The target is the CdiI immunity protein domain-containing protein of *Rossellomorea marisflavi*.

Target sequence: MNLESKLEMFKYFLECYFNESANYEGLEELVNVFNEEQIDYRIRLYKELTYILNADHIDYAQDFIWIYGKRKMSKDKVYWLIELIQENVKTY

Starting minibinder: SEAEREREEALKRVEAAMEEVKAEKKRVSKRLQKVIAELAAGDESRREELEREKEELKEILKAKGKEFEVLDQRKREIEAQQ

Predicted complex (target, then binder):
Amino acid sequence: MNLESKLEMFKYFLECYFNESANYEGLEELVNVFNEEQIDYRIRLYKELTYILNADHIDYAQDFIWIYGKRKMSKDKVYWLIELIQENVKTY
Amino acid sequence: SEAEREREEALKRVEAAMEEVKAEKKRVSKRLQKVIAELAAGDESRREELEREKEELKEILKAKGKEFEVLDQRKREIEAQQ
Repeated sequence: MNLESKLEMFKYFLECYFNESANYEGLEELVNVFNEEQIDYRIRLYKELTYILNADHIDYAQDFIWIYGKRKMSKDKVYWLIELIQENVKTY
Repeated sequence: SEAEREREEALKRVEAAMEEVKAEKKRVSKRLQKVIAELAAGDESRREELEREKEELKEILKAKGKEFEVLDQRKREIEAQQ
């Protein structure tokens, strides 16, 4: 199983919700809209992002965000994005 | 086999519908981001109009998310061999 197949919910989030972010208020609000998705999707997104951090896949995530989120992010910004999502997604 | 071909075609149709829903959500999300930016710009004469549009766009995204959920469950059912 490749990394892309392990990150299906992150791909879904990037394709549907994360196209333009000029400030954290806009992105935080989009994560809150994502909280209307079924609980399974929300838990899986959280877990996929945890996997990226634990397995040290930041370089891959950077390319993943470029491909599916259509923006180039520095590694510091990728960490910031993951933290913002994980702080705001409801896994309960 | 005929059964496998029918399953494959049904899967393709569901996946195409899922892509259409995602594309629609992406378009709505882009508009929502613009509305949020305009609200941050602080034009009080347009604030009530923009707040209303923001809530309408959020409701559209919510509805499309439910459409995607239904399609995703149908995809899982097709992938689970009968």

All complexes described here are computer models, so every binding outcome is a prediction rather than a measurement.

## Step 1: L32I and K54Y

Binder L32, in helix 1, rests against target L30, while K54, in helix 2, forms a salt bridge with target E29. Together the swaps are predicted to improve binding, and this design becomes the template, the best so far and the base for further swaps. Both new residues touch target V33, and Y54 hydrogen-bonds to E29. Tyrosine may suit this mixed polar and nonpolar patch, though either swap could be responsible.

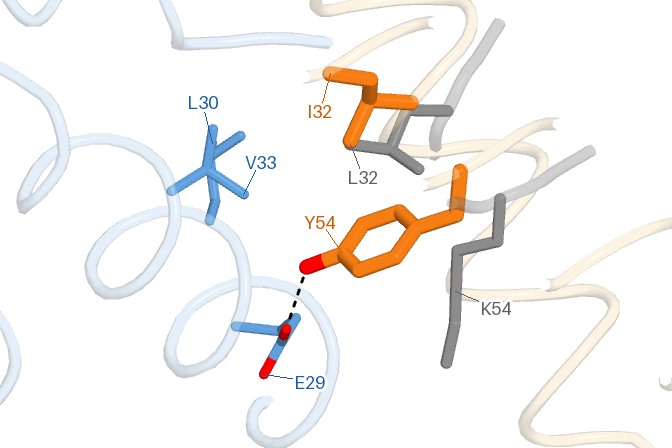
K54Y and L32I near target E29, L30 and V33, with old side chains gray, new ones orange and target residues blue. Only one of the repeated predictions is pictured each time, with dashes for its possible hydrogen bonds; only those that persist from model to model count as bonds in the text.

## Step 2: K22R and K26P

In helix 1, K22 touches target Y12 and C16 and pairs with E15, while K26 grazes E15 and C16. Predicted binding is severely impaired, so the template stays. The binder cannot be placed reliably on the target. Proline, which lacks a backbone amide hydrogen, probably disrupts the helix, but its effect is not isolated.

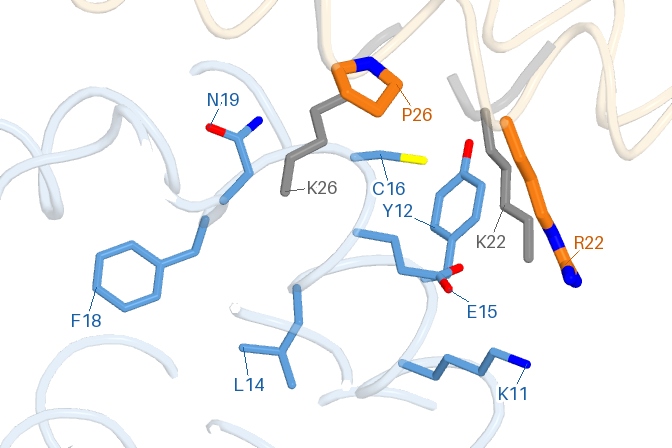
K22R and K26P near target Y12, E15, C16 and N19.

## Step 3: F68R

F68, in helix 2, lies against target Y12 and Y41. Arginine here is predicted to impair binding greatly and is dropped. No dependable binding geometry emerges; the two tyrosines likely prefer a nonpolar ring to a charged chain.

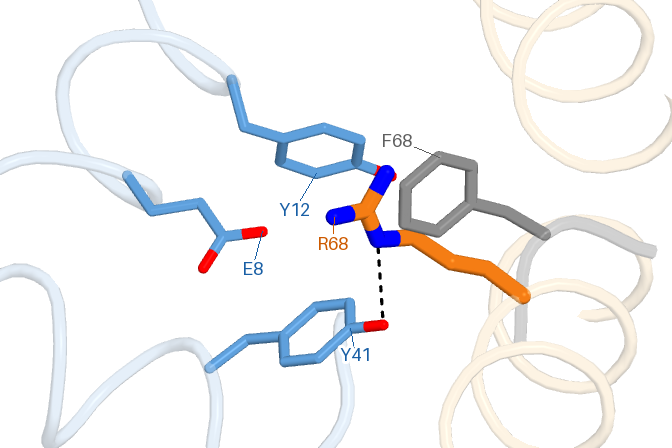
F68R near target E8, Y12 and Y41.

## Step 4: K30R, Q33M, Y54Q and L61H

Binder K30 and Q33 contact the target loop at N19, with Q33 also reaching S21. Binder Y54 meets target E29 and V33, and L61 meets Y17. The combination impairs predicted binding and is set aside. R30 gains a salt bridge to target E20, and M33 and H61 find packing partners, but Q54 only brushes E29. Losing the tyrosine's contacts may outweigh those gains.

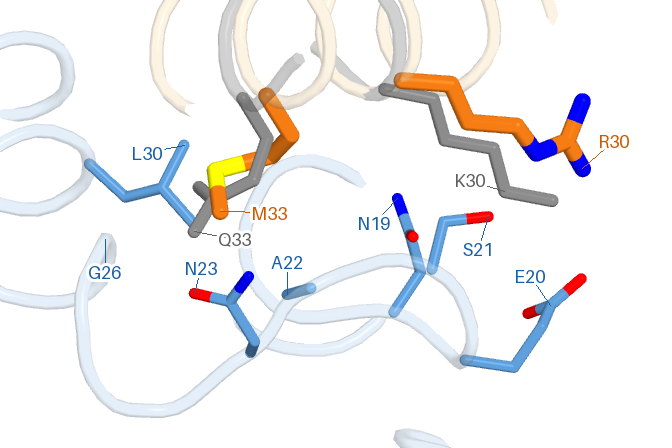
Q33M and K30R near target N19, E20, S21, A22 and L30.

## Step 5: E69A

E69, in helix 2, leans on target Q38. The swap is predicted to improve binding and enters the template. A69 only skims Q38 and Y41, while binder K25 gains packing against target Y12 and Y17. Removing a negative charge that faces an acidic target may be the benefit.

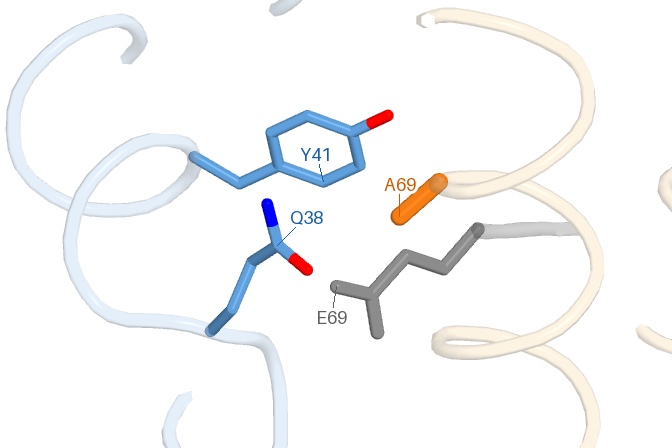
E69A near target Q38 and Y41.

## Step 6: I32L, E59A, K66A and Q82P

Binder I32 touches target V33, whereas E59 and K66 in helix 2 and the terminal Q82 make no lasting contact. Predicted binding improves, and all four swaps join the template. The restored L32 still touches V33, and the other three remain off the target. Elsewhere, binder K62 gains a salt bridge to target E36. The effect may be indirect, since contacts at the swapped positions do not explain it.

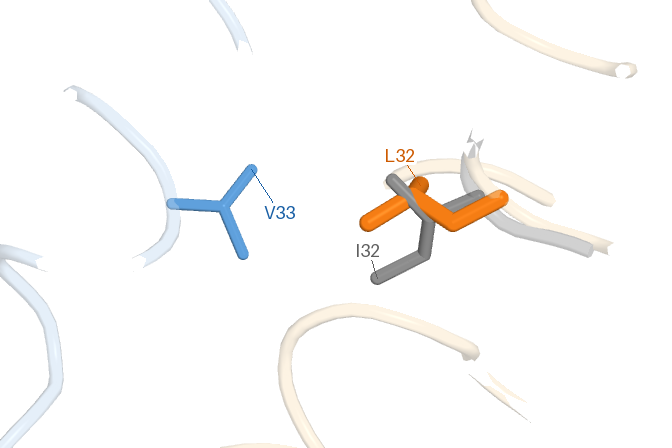
I32L near target V33.

## Step 7: K25E, K30E, A69K and R76I

Binder K25, K30 and R76 form salt bridges with target E37, E20 and E8, respectively, and A69 touches Y41. This set is predicted to impair binding sharply and is rejected. E25 and E30 now face like charges, and I76 loses contact. Repulsion and lost bridges probably overwhelm the new pairing of K69 with target D40.

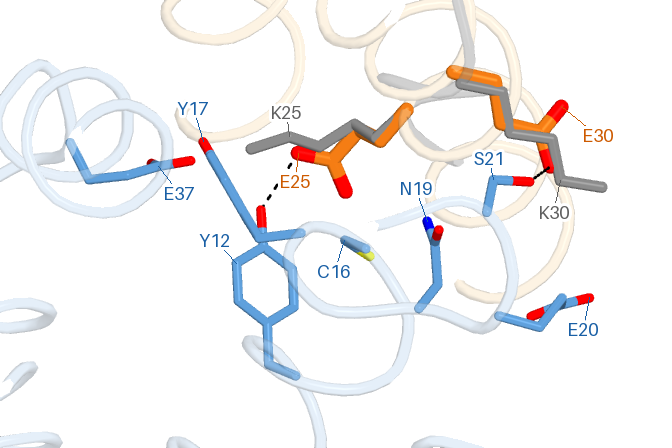
K25E and K30E near target Y12, Y17, E20 and E37.

## Step 8: Y54L and D72F

In helix 2, Y54 contacts target E29 and V33, while D72 hydrogen-bonds to target Y41 and pairs with R44. A large impairment of binding is predicted, leaving the template unchanged. L54 has no stable contact, and F72 lies against target E8 and R44. These nonpolar side chains cannot replace the polar bonds, a plausible cost at either site.

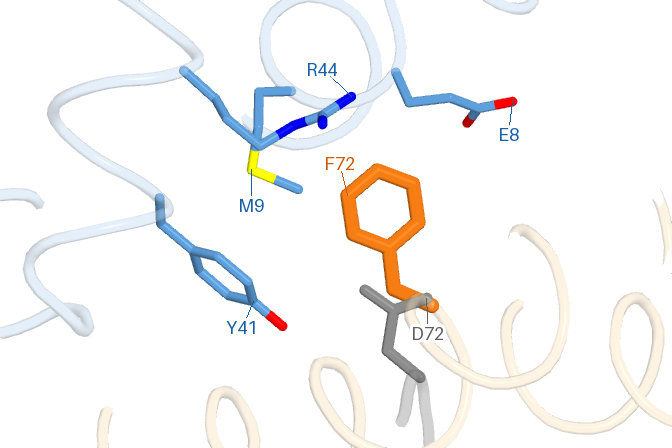
D72F near target E8, Y41 and R44.

## Step 9: G65Y

G65, in helix 2, makes only faint contact with target Y12 and E37. Tyrosine badly impairs predicted binding, so glycine stays. The model gives no trustworthy arrangement of the complex, perhaps because there is no room for a ring here.

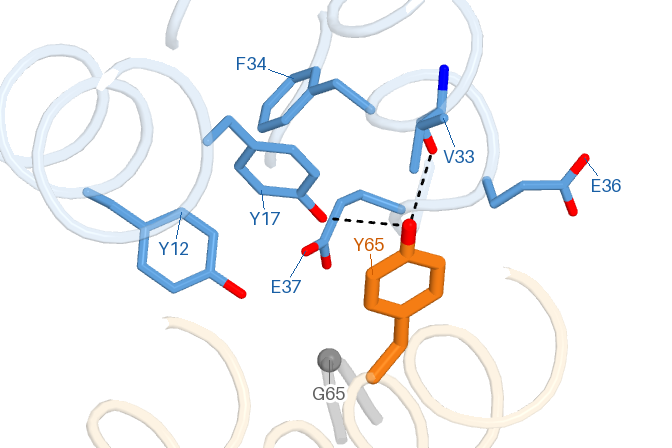
G65Y near target Y12, Y17, V33 and E37.

## Step 10: K58V

K58, in helix 2, lies along target V33 and E36. Predicted binding is essentially unchanged, and the template keeps lysine. V58 retains only the V33 contact, suggesting that this positive charge matters little.

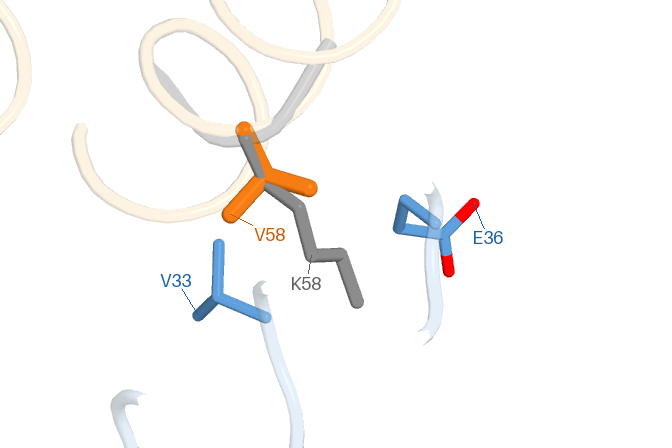
K58V near target V33 and E36.

## Step 11: Q33I, I36R, K58M and F68K

Binder Q33 hydrogen-bonds to the target backbone at Y17 and A22. Binder I36 touches target E29, K58 touches V33 and E36, and F68 touches Y12 and Y41. The swaps are predicted to impair binding heavily, and none is kept. R36 gains a salt bridge to E29, and M58 and K68 keep their predecessors' partners, but I33 loses the backbone bonds. That loss and the missing ring at binder position 68 are the likely costs.

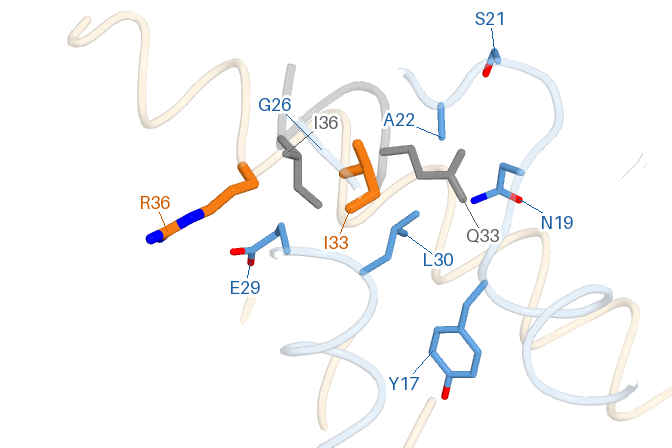
Q33I and I36R near target Y17, A22, E29 and L30.

## Step 12: K26R and A37S

In helix 1, K26 touches target N19 and pairs with E20, while A37 has no regular partner. The swaps leave predicted binding about level and are not adopted. R26 shifts to target E15, and S37 grazes N23. The bridge from K26 therefore seems dispensable.

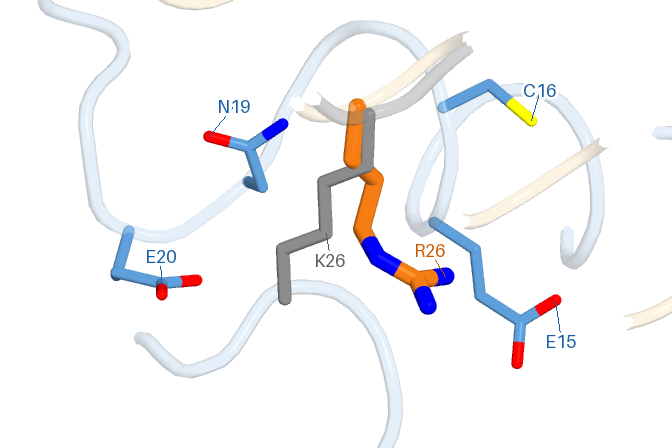
K26R near target E15, C16, N19 and E20.

## Step 13: K30M and F68R

Binder K30 pairs with target E20 and touches S21, and F68 sits against target Y12 and Y41. Binding is predicted to be impaired, so the template stands. M30 keeps only S21, while R68 touches Y12 and hydrogen-bonds to Y41. Losing the ring probably hurts again, though the contacts do not explain why the penalty is milder than in step 3, on an earlier template.

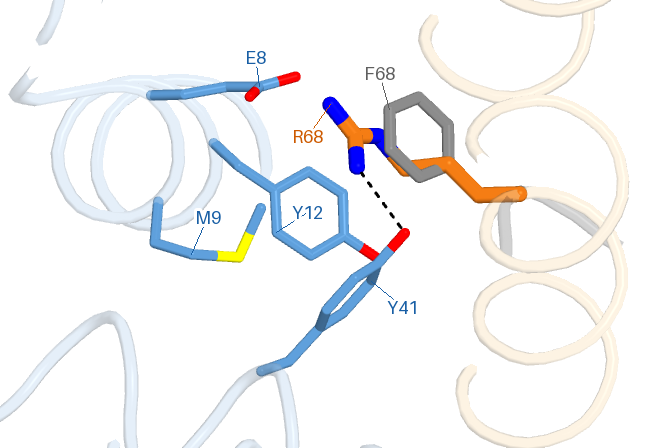
F68R near target E8, M9, Y12 and Y41.

## Step 14: Y54K and R76I

Binder Y54 contacts target E29 and V33, while R76, further along helix 2, pairs with target E8 near the like-charged R44. The pair is predicted to impair binding and is discarded. K54 forms a salt bridge to E29 but misses V33, and I76 loses contact. Either loss could be responsible.

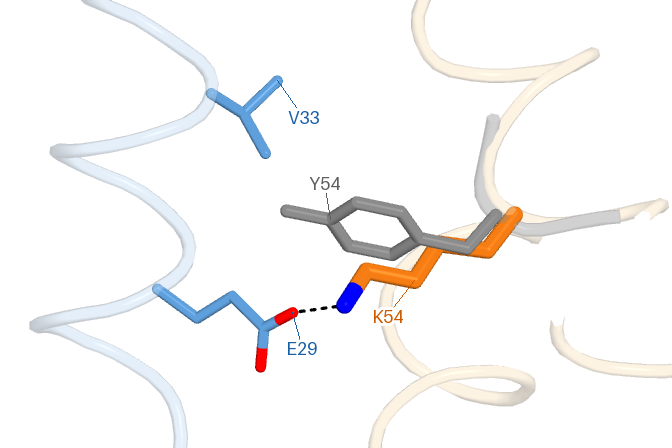
Y54K near target E29 and V33.

## Step 15: E4R and K58V

Binder E4, early in helix 1, lies outside the interface, and K58 touches target V33 and E36. Little change in binding is predicted, and the template is retained. R4 finds no partner, while V58 touches both V33 and E36, again suggesting a tolerant position.

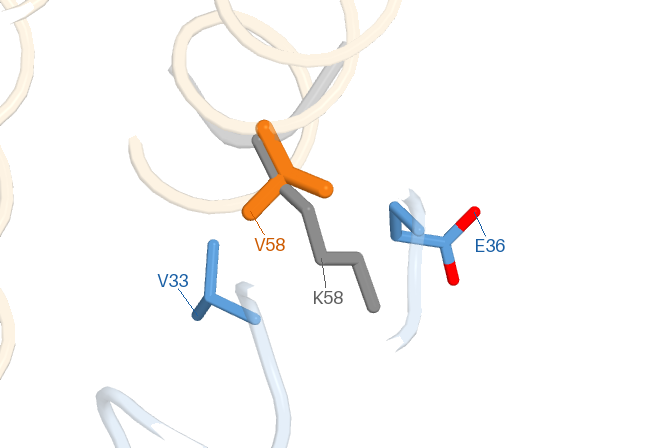
K58V beside target V33 and E36.

## Step 16: K22F and R76F

Binder K22 touches target Y12 and C16 and pairs with E15, despite the nearby K11. Binder R76 pairs with target E8. The swaps impair predicted binding and are left out. F22 packs against Y12, E15 and C16, but F76 makes no lasting contact. Packing apparently fails to make up for the lost salt bridges.

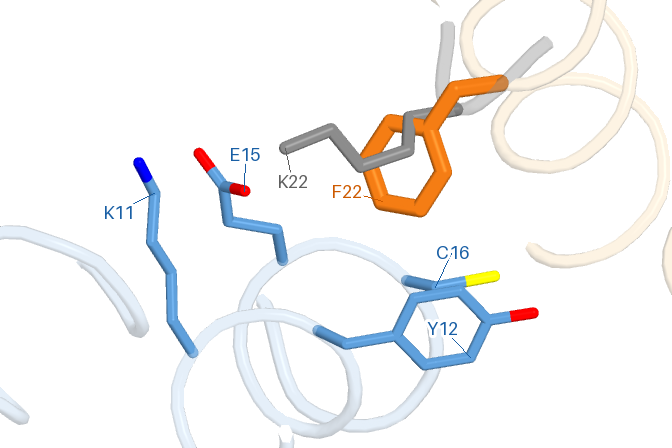
K22F near target K11, Y12, E15 and C16.

## The design and its interface

The best design is the template from step 6, predicted to bind far better than the start. It carries K54Y, E59A, K66A, E69A and Q82P, with position 32 back to leucine.

Final sequence: SEAEREREEALKRVEAAMEEVKAEKKRVSKRLQKVIAELAAGDESRREELEREYEELKAILKAKGAEFAVLDQRKREIEAQP

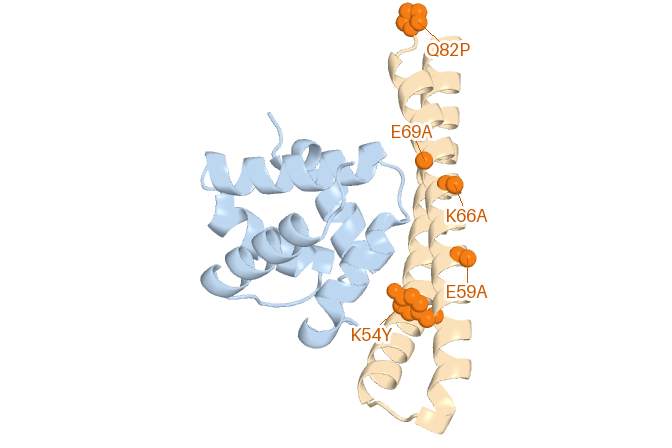
The final complex, with the target pale blue, the binder pale orange and side chains that differ from the start as orange spheres.

The predictions favor a binder that meets this target's glutamates with positive charges: K22 with target E15, K25 with E37, K30 with E20, K62 with E36 and R76 with E8. They also favor well-placed rings, with F68 against target Y12 and Y41, and Y54 spanning E29 and V33, where L32 adds nonpolar packing. Polar side chains appear useful at binder Q33, which bonds to the target backbone, and D72, which engages target Y41 and R44. Many of these preferences are inferred from grouped swaps or from contacts alone.

Single swaps favor alanine over glutamate at binder position 69 and allow lysine or valine at 58. The predictions argue most directly against a bulky ring at 65 and a positive charge at 68, and more tentatively against proline at 26 and acidic residues at 25 and 30.